Shaping a minibinder against a NADAR domain

A lone tryptophan sits in one loop of this binding site, near a proline and a threonine, while a helix elsewhere in the site presents lysines and an arginine. The target is a NADAR domain-containing protein from Glomeraceae, and the binder has 64 residues. All structures and binding effects here are inferred by computation, not observed.

Target: MEKSVIKFYGVGNKWGEFSNFFKAEILIDEETWSTTEHYFQAQKFPSQPEIQQKIRNFAEPGQAAKFSRKHSGLRSDWEQIKDGVMRNALIAKFTQHQDLKEKLLSTGDAELVEASPTDSYWGNATRSDGSEGFNKLGRLLMEIRETLANEQQE

Starting binder: EMSEFAMRYSYLKQEIKFLIAVEDDPEEIEELLRRLERLDPDDEEASKKEFNEIVKELRKYVTR

Predicted structure:
Amino acid sequence: MEKSVIKFYGVGNKWGEFSNFFKAEILIDEETWSTTEHYFQAQKFPSQPEIQQKIRNFAEPGQAAKFSRKHSGLRSDWEQIKDGVMRNALIAKFTQHQDLKEKLLSTGDAELVEASPTDSYWGNATRSDGSEGFNKLGRLLMEIRETLANEQQE
Amino acid sequence: EMSEFAMRYSYLKQEIKFLIAVEDDPEEIEELLRRLERLDPDDEEASKKEFNEIVKELRKYVTR
């Protein structure tokens, strides 16, 4: 049995739909977000609704990310909950956009890897000990793919 | 038929360009781009040490 590997990175490249920067409006808890990145960054500041609205209103996800990196007040439990935040965003993205759902399902059982040149947690960038990054984004996408495939059988 | 290193080089170049477009004062990031452009994406052995230094310096601008 052979398993292919799909490496993705950047909205303008092949499989760019899997990027958190890909423009795909999502609705979560009665609020719309232009990208999963906007949502992810805003959840860092749950007690600051004016900051969340500023993050939400950036035209580009890179602006949201830059602002969030520089803003103080990151929730103290961020490291414990950030995977769940990403999962919520990705579920919304791939359930609320039929074309994106179909694109994800079309990858079959391929390994999905975020080939980030810098991120060793979400992507596969080399860690300081020389090992490959954790690829948590790819792992979440594969979990969501499995869930969607099972629901489609219904 | 791009090698794994050439692919990583291309993606790092894209990331640096995105950061230049986003940052208000991108001078340090622009220097990282010039350093990257001096590397040969087809010669990993010659390039990999400096490539890794560029990645290390760029990480302070990455929010993930």
């Amino acid at each position: 049995m052979e398993k292919s590997v799909i490496k993705f990175y950047g909205v303008g490249n092949k499989w760019g739909e899997f990027s958190n920067f890909f423009k795909a409006e999502i609705l979560i808890d009665e609020e719309t977000w232009s990208t999963t990145e906007h949502y992810f960054q805003a959840q860092k500041f749950p007690s600051q609704p004016e900051i969340q609205q500023k993050i939400r209103n950036f035209a580009e996800p890179g602006q949201a990310a830059k602002f969030s990196r520089k803003h103080s007040g990151l929730r103290s439990d961020w490291e414990q909950i950030k995977d769940g935040v990403m999962r919520n965003a990705l579920i919304a993205k791939f359930t609320q956009h039929q074309d994106l759902k179909e694109k994800l399902l079309s990858t079959g059982d391929a390994e999905l890897v975020e080939a980030s040149p810098t991120d060793s947690y979400w992507g596969n960038a080399t860690r300081s000990d020389g090992s490959e990054g954790f690829n948590k984004l790819g792992r979440l996408l594969m979990e969501i793919r499995e869930t969607l495939a099972n629901e489609q059988q219904e | 038929e791009m090698s794994e290193f050439a692919m990583r080089y291309s993606y790092l170049k894209q990331e640096i360009k995105f950061l230049i477009a986003v940052e208000d004062d991108p001078e340090e990031i622009e220097e990282l781009l010039r350093r990257l452009e001096r590397l040969d994406p087809d010669d990993e052995e010659a390039s990999k040490k400096e490539f890794n230094e560029i990645v290390k310096e760029l990480r302070k601008y990455v929010t993930r």

Every change is made in the binder, and each variant is compared with the working design, the best so far.

Q: Binder Val22, in helix 1, rests against target Lys66 and makes a backbone hydrogen bond to it; Tyr61, in helix 3, makes one to target Arg69. How does p.Val22Lys with p.Tyr61Trp compare in predicted affinity?

A: It falls far short, with no reliable docking. A lysine beside Lys66 may be repelled, though the larger ring could also contribute.

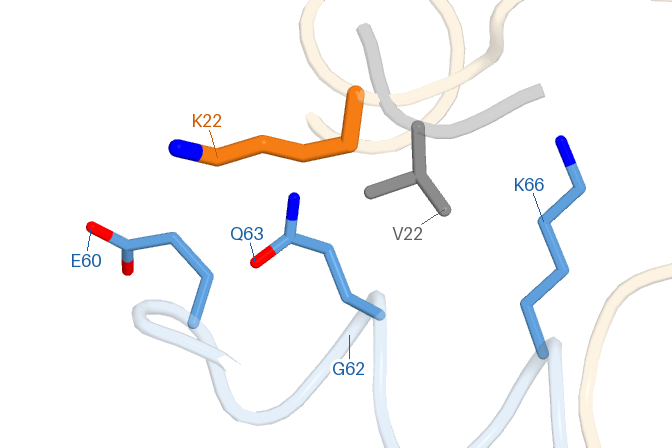
p.Val22Lys near target Gly62 and Lys66, with the old side chain gray, the new one orange and target residues blue. The close-ups each come from a single predicted structure, whose polar contacts are dashed; some don't hold up in repeat predictions, and the text doesn't count them.

Q: Binder Tyr11, in helix 1, lies against target Tyr9, Ala115 and Pro117. Loop residue Glu23 touches target Lys66 and forms salt bridges with Arg69 and Lys70. Keep or toss p.Tyr11Met with p.Glu23Lys?

A: Toss; predicted binding worsens sharply, and the binder's placement is uncertain. Reversing a charge opposite basic residues is one plausible cause.

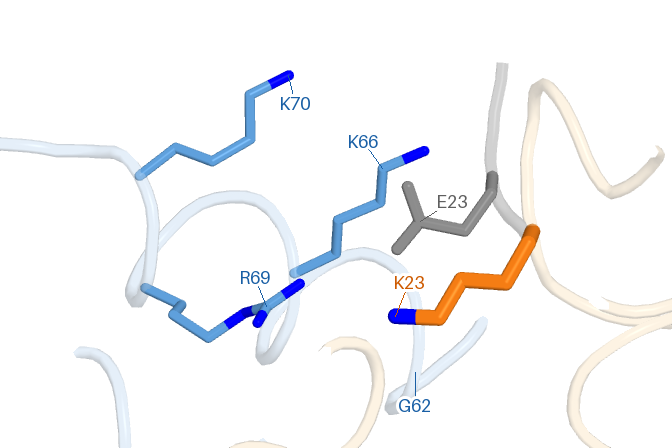
p.Glu23Lys beside target Lys66, Arg69 and Lys70.

Q: In binder helix 1, Arg8 grazes target Pro117 and Thr126, and Leu12 sits against Pro117. Does p.Arg8Lys with p.Leu12Glu favour binding or disfavour it?

A: The prediction strongly disfavours it, offering no dependable complex. The first change is conservative, so suspicion falls on putting a charge against the nonpolar proline ring.

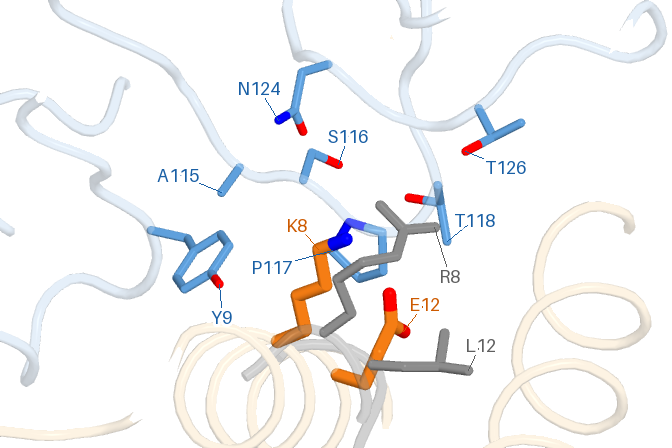
p.Leu12Glu and p.Arg8Lys near target Pro117 and Thr126.

Q: Binder Tyr61 bonds to target Arg69 through the backbone, and Thr63, in the tail, leans on that arginine. How does p.Tyr61Phe with p.Thr63Pro compare?

A: Predicted affinity falls short. Phe61 keeps the bond and Pro63 meets target Ala65, but binder Arg64 loses its salt bridges to target Glu114 and Asp119. Proline may constrain the tail awkwardly.

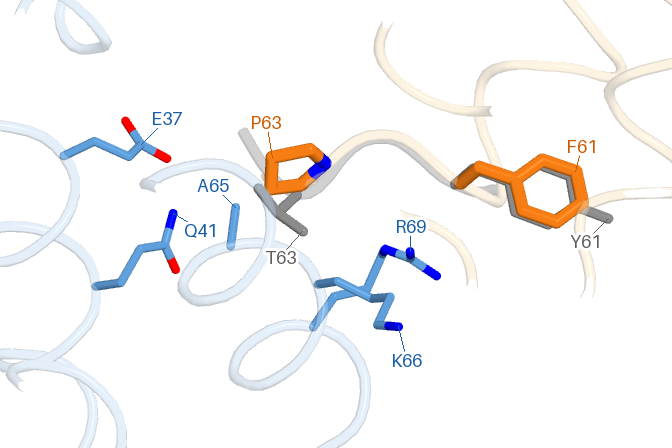
p.Thr63Pro and p.Tyr61Phe near target Ala65 and Arg69.

Q: Binder Tyr11 covers target Tyr9, Ala115 and Pro117, while Glu23 pairs with target Arg69 and Lys70. Keep or toss p.Tyr11Ala with p.Glu23Gln?

A: Toss; predicted binding is much worse, without a trustworthy arrangement. Losing the ring, the charge or both could be responsible.

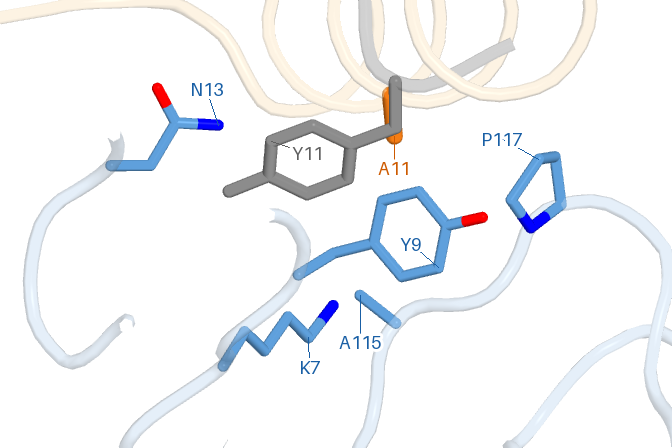
p.Tyr11Ala near target Tyr9, Ala115 and Pro117.

Q: Binder Glu23 and Tyr61 both engage target Arg69, by salt bridge and backbone hydrogen bond respectively. Does p.Glu23Pro with p.Tyr61Glu favour binding?

A: It heavily disfavours predicted binding, and docking is unresolved. An acid at 61 apparently cannot replace the one lost at 23, though proline may also distort the loop.

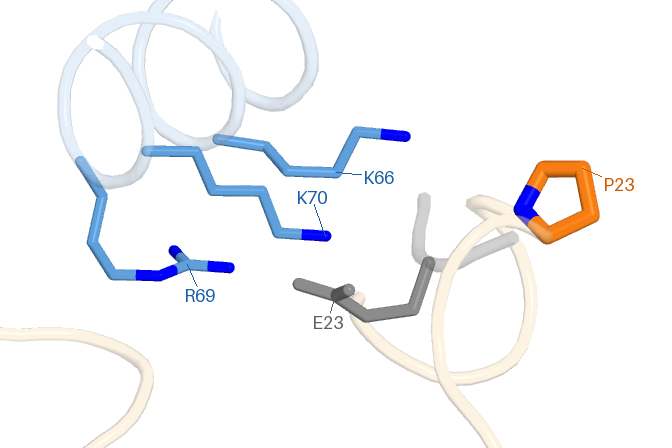
p.Glu23Pro laid onto the earlier design's pose, beside target Lys66, Arg69 and Lys70.

Q: Binder Tyr11 touches target Tyr9, Ala115 and Pro117. One turn along, Glu15 hydrogen-bonds to target Tyr9 and Thr118 and presses on both and on Pro117. How does p.Tyr11Asn with p.Glu15Ala compare?

A: It outperforms the working design in predicted affinity, and both changes carry forward. Asn11 still meets Tyr9 and Pro117 and adds a hydrogen bond to the Ala115 backbone. Ala15 only skims the surface, while binder Leu58 now reaches Thr118. Smaller side chains may let the helices settle closer, but neither change can take sole credit.

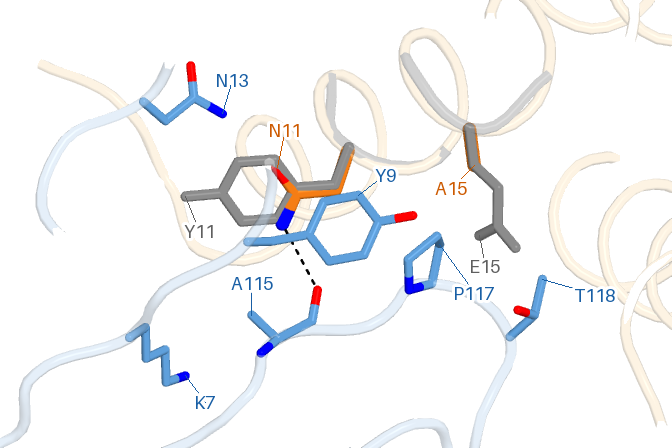
p.Tyr11Asn and p.Glu15Ala near target Tyr9, Ala115, Pro117 and Thr118.

Q: Binder Phe18, in helix 1, has no consistent contact with the target. Keep or toss p.Phe18Ile?

A: Keep; predicted binding improves, and Ile18 joins the working design. It just brushes target Phe21, too little to explain the gain.

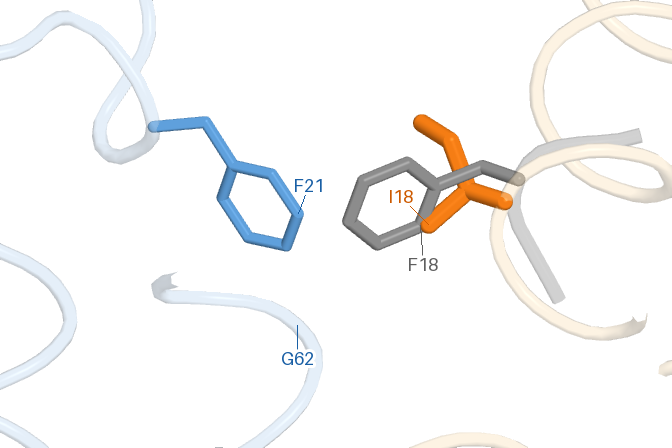
p.Phe18Ile near target Phe21 and Gly62.

Q: Binder Glu4, early in helix 1, forms a salt bridge with target Lys7. Does p.Glu4Asp favour binding or disfavour it?

A: Neither, the prediction suggests, so Glu4 stays. The shorter acid keeps the bridge, implying some latitude in reach.

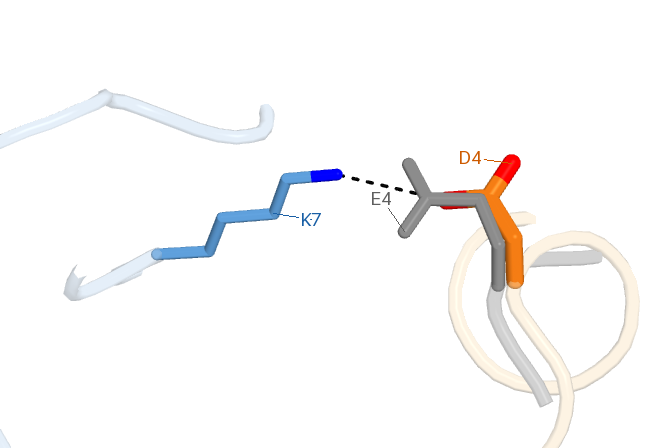
p.Glu4Asp beside target Lys7.

Q: Binder Leu12 rests on target Pro117. How does p.Leu12Asn compare in predicted affinity?

A: It falls far short, and no convincing complex emerges. This change stands alone, so position 12 matters. As with glutamate earlier, a polar group probably makes a poor cover for the proline.

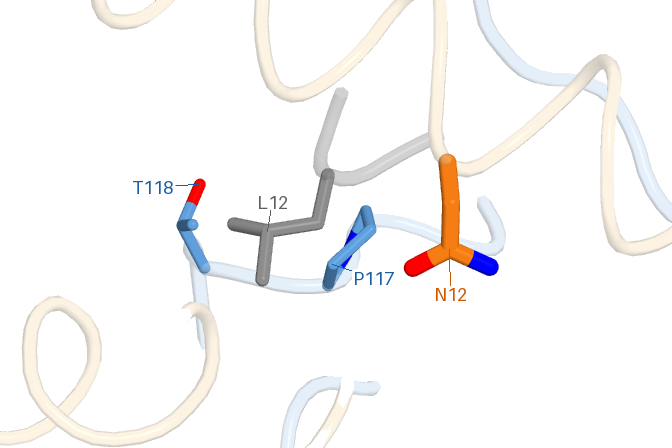
p.Leu12Asn near target Pro117 and Thr118.

Q: Binder Asp24, in the loop, forms a salt bridge with target Lys66, and Tyr61 has its backbone bond to target Arg69. Keep or toss p.Asp24Lys with p.Tyr61Trp?

A: Toss; predicted binding worsens. Both new residues barely reach those partners. Binder Glu23 switches its salt bridges from Arg69 and Lys70 to Lys66, and Asn11 leaves target Pro117. Charge repulsion, added bulk or both may disturb the fit.

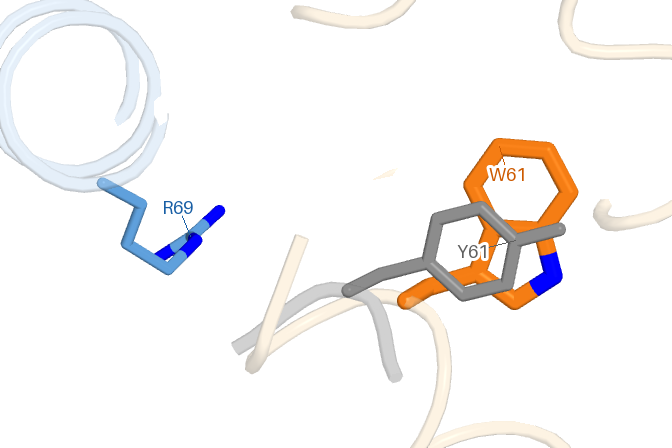
p.Tyr61Trp beside target Arg69.

Q: Binder Asn11 touches target Tyr9 and Pro117 and bonds to the Ala115 backbone. Arg59, in helix 3, contacts target Thr118 and bonds to its backbone and that of Thr126. Does p.Asn11Ile with p.Arg59Glu favour binding?

A: It strongly disfavours predicted binding, leaving the placement in doubt. Neither new side chain can donate hydrogen bonds, which may matter, but their effects cannot be separated.

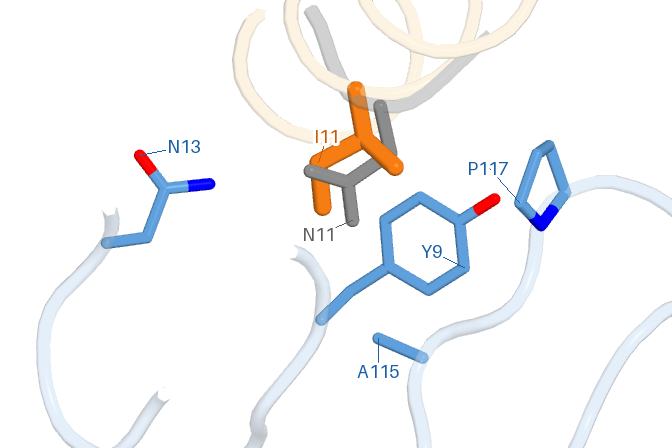
p.Asn11Ile near target Tyr9, Ala115 and Pro117.

Q: Binder Thr63 now only grazes target Lys44 and Arg69. How does p.Thr63Ser compare?

A: Its predicted affinity closely matches the working design's, and Thr63 stays. Serine still skims Arg69, so the methyl group seems to add little at this stage.

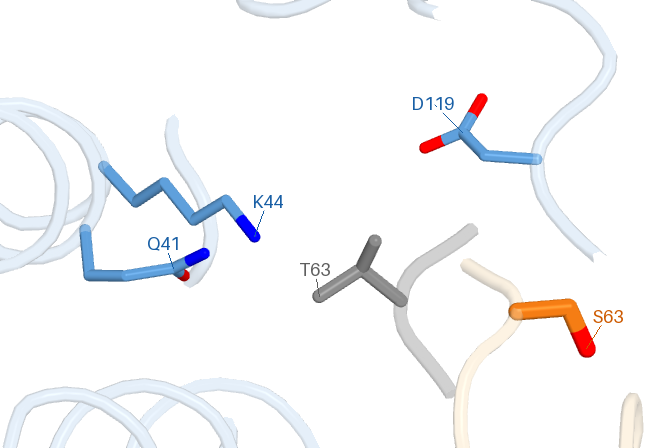
p.Thr63Ser near target Gln41, Lys44 and Asp119.

Q: Binder Ile18 brushes target Phe21, and Val62, in the tail, lightly touches target Arg69 and Thr118. Keep or toss p.Ile18Tyr with p.Val62Gln?

A: Keep both; predicted binding improves. Tyr18 lies against target Phe21 and Gly62 and hydrogen-bonds to the glycine's backbone, while Gln62 settles on Thr118. Binder Asp24 gains a salt bridge to target Lys70 and Thr63 bonds to target Gln41, although Val22 leaves Gly62. Tyrosine's hydroxyl may supply an anchor that phenylalanine and isoleucine lack, but the pair shares the credit.

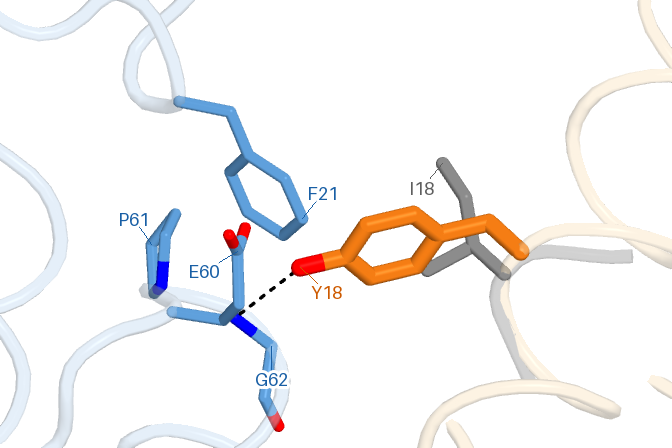
p.Ile18Tyr near target Phe21 and Gly62.

Q: Binder Thr63 now hydrogen-bonds to target Gln41 and Lys44 and nestles against Ala65 and Arg69. Does p.Thr63Glu favour binding or disfavour it?

A: The prediction disfavours it. Glu63 retains only a slight touch on Arg69. Binder Tyr18 and Gln62 gain hydrogen bonds, but Tyr61 no longer rests on Arg69, and the salt bridges from Asp24 to target Lys70 and from Arg64 to target Glu114 vanish. This spot seems to suit a small hydroxyl side chain, despite the positive charges nearby.

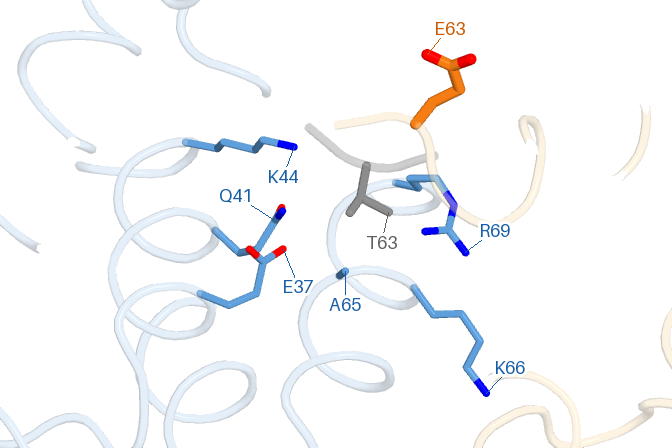
p.Thr63Glu near target Gln41, Lys44, Ala65 and Arg69.

Q: Binder Glu4 forms a salt bridge with target Lys7, and Asp24 with target Lys66 and Lys70. How does p.Glu4Leu with p.Asp24Ser compare?

A: Predicted affinity falls far short. Both replacements make only glancing contact with the lysines. Losing charge pairing at separate patches probably explains the drop, in unknown proportions.

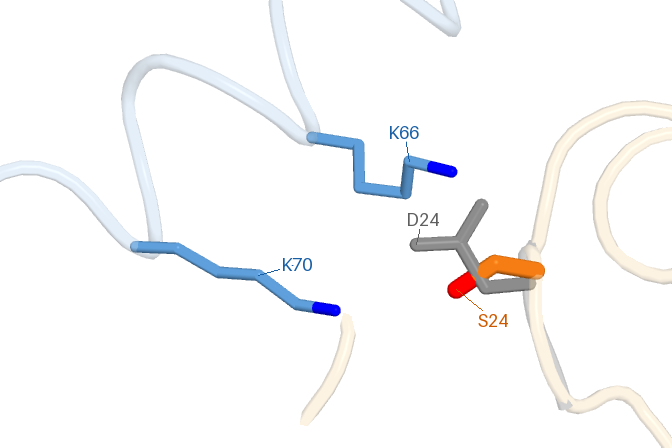
p.Asp24Ser beside target Lys66 and Lys70.

Q: Binder Arg59 lies on target Thr118 and bonds to the backbone there and at Thr126. Keep or toss p.Arg59Phe?

A: Either; predicted binding is about the same, and Arg59 stays. Phe59 has no lasting target contact, binder Tyr61 stops resting on target Arg69, and Thr63 loses a bond to target Gln41. The contacts do not explain this tolerance, but the arginine's bonds appear dispensable.

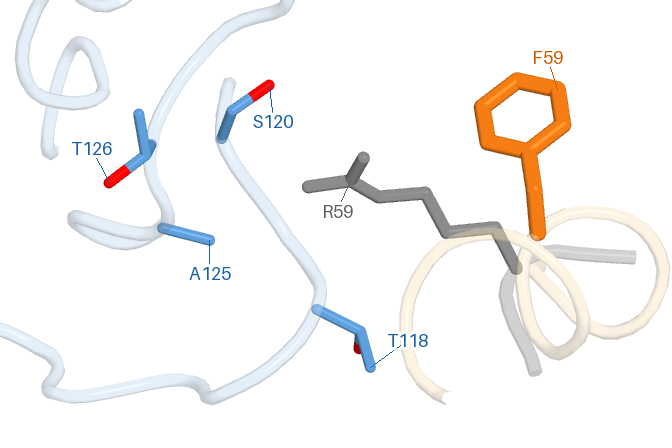
p.Arg59Phe near target Thr118 and Thr126.

Q: Binder Asn11 bonds to the backbone of target Ala115 beside Tyr9 and Pro117, and Tyr61 both bonds to and rests on target Arg69. Does p.Asn11Lys with p.Tyr61Trp favour binding?

A: It greatly disfavours predicted binding, with no credible docking. A charge may suit the Tyr9 and Pro117 surface poorly, though Trp61 has also accompanied earlier losses.

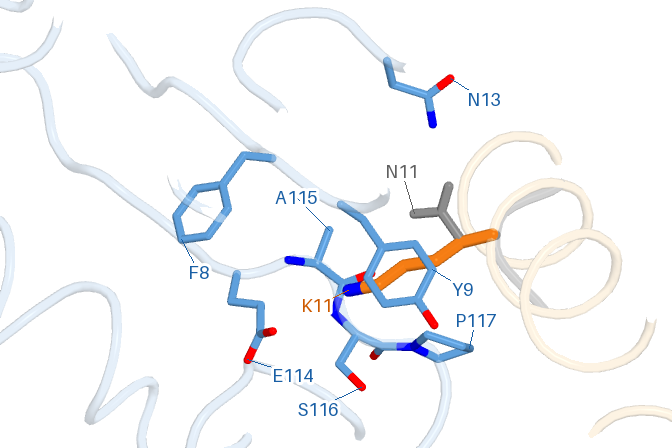
p.Asn11Lys laid onto the earlier design's pose, near target Tyr9, Ala115 and Pro117.

Q: Binder Ala15 skims target Tyr9 and Pro117, while Tyr61 holds target Arg69. How does p.Ala15Glu with p.Tyr61Pro compare?

A: It falls far short in predicted affinity. Glu15 regains hydrogen bonds to Tyr9 and Thr118, but Pro61 loses steady contact and the binder shifts. Binder Gln14 parts from target Asn13, and Tyr18 from target Gly62. Proline may disrupt the end of helix 3, and the restored glutamate may crowd the interface.

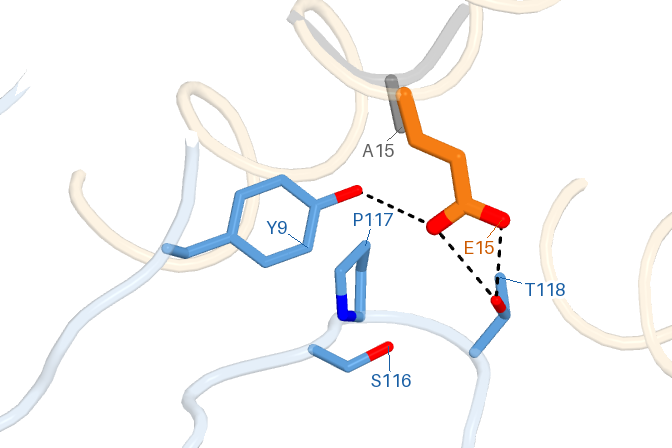
p.Ala15Glu near target Tyr9, Pro117 and Thr118.

The best design overall carries p.Tyr11Asn, p.Glu15Ala, p.Phe18Tyr (by way of isoleucine) and p.Val62Gln. It is predicted to bind far better than the starting binder, with a confidently modelled interface.

Final binder: EMSEFAMRYSNLKQAIKYLIAVEDDPEEIEELLRRLERLDPDDEEASKKEFNEIVKELRKYQTR

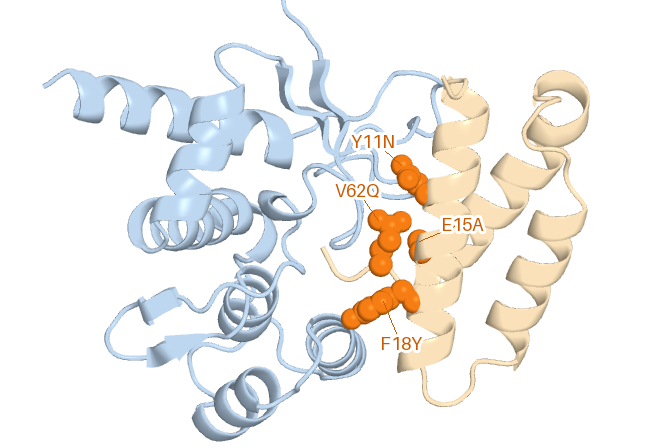
The whole final complex, target pale blue and binder pale orange, with side chains that differ from the start as orange spheres.

What does this target want? Around its Tyr9, Pro117 and Thr118, the predictions favour a hydrophobic leucine at binder position 12, together with asparagine at 11 and alanine at 15. They also favour tyrosine at 18, against target Phe21 and Gly62, paired with glutamine at 62. Acids at binder positions 23 and 24 suit the target's Lys66, Arg69 and Lys70, and either acid at 4 suits Lys7, although most evidence for these charges comes from paired changes.

Near the binder's end, the predictions favour keeping Tyr61 and a small hydroxyl residue at 63, with Arg64 reaching target Glu114, Asp119 and Trp122; position 59 is more forgiving. They argue against polar residues at 12 and glutamate at 63 and, less certainly, against lysines facing the basic helix, tryptophan at 61 and prolines at 23, 61 or 63.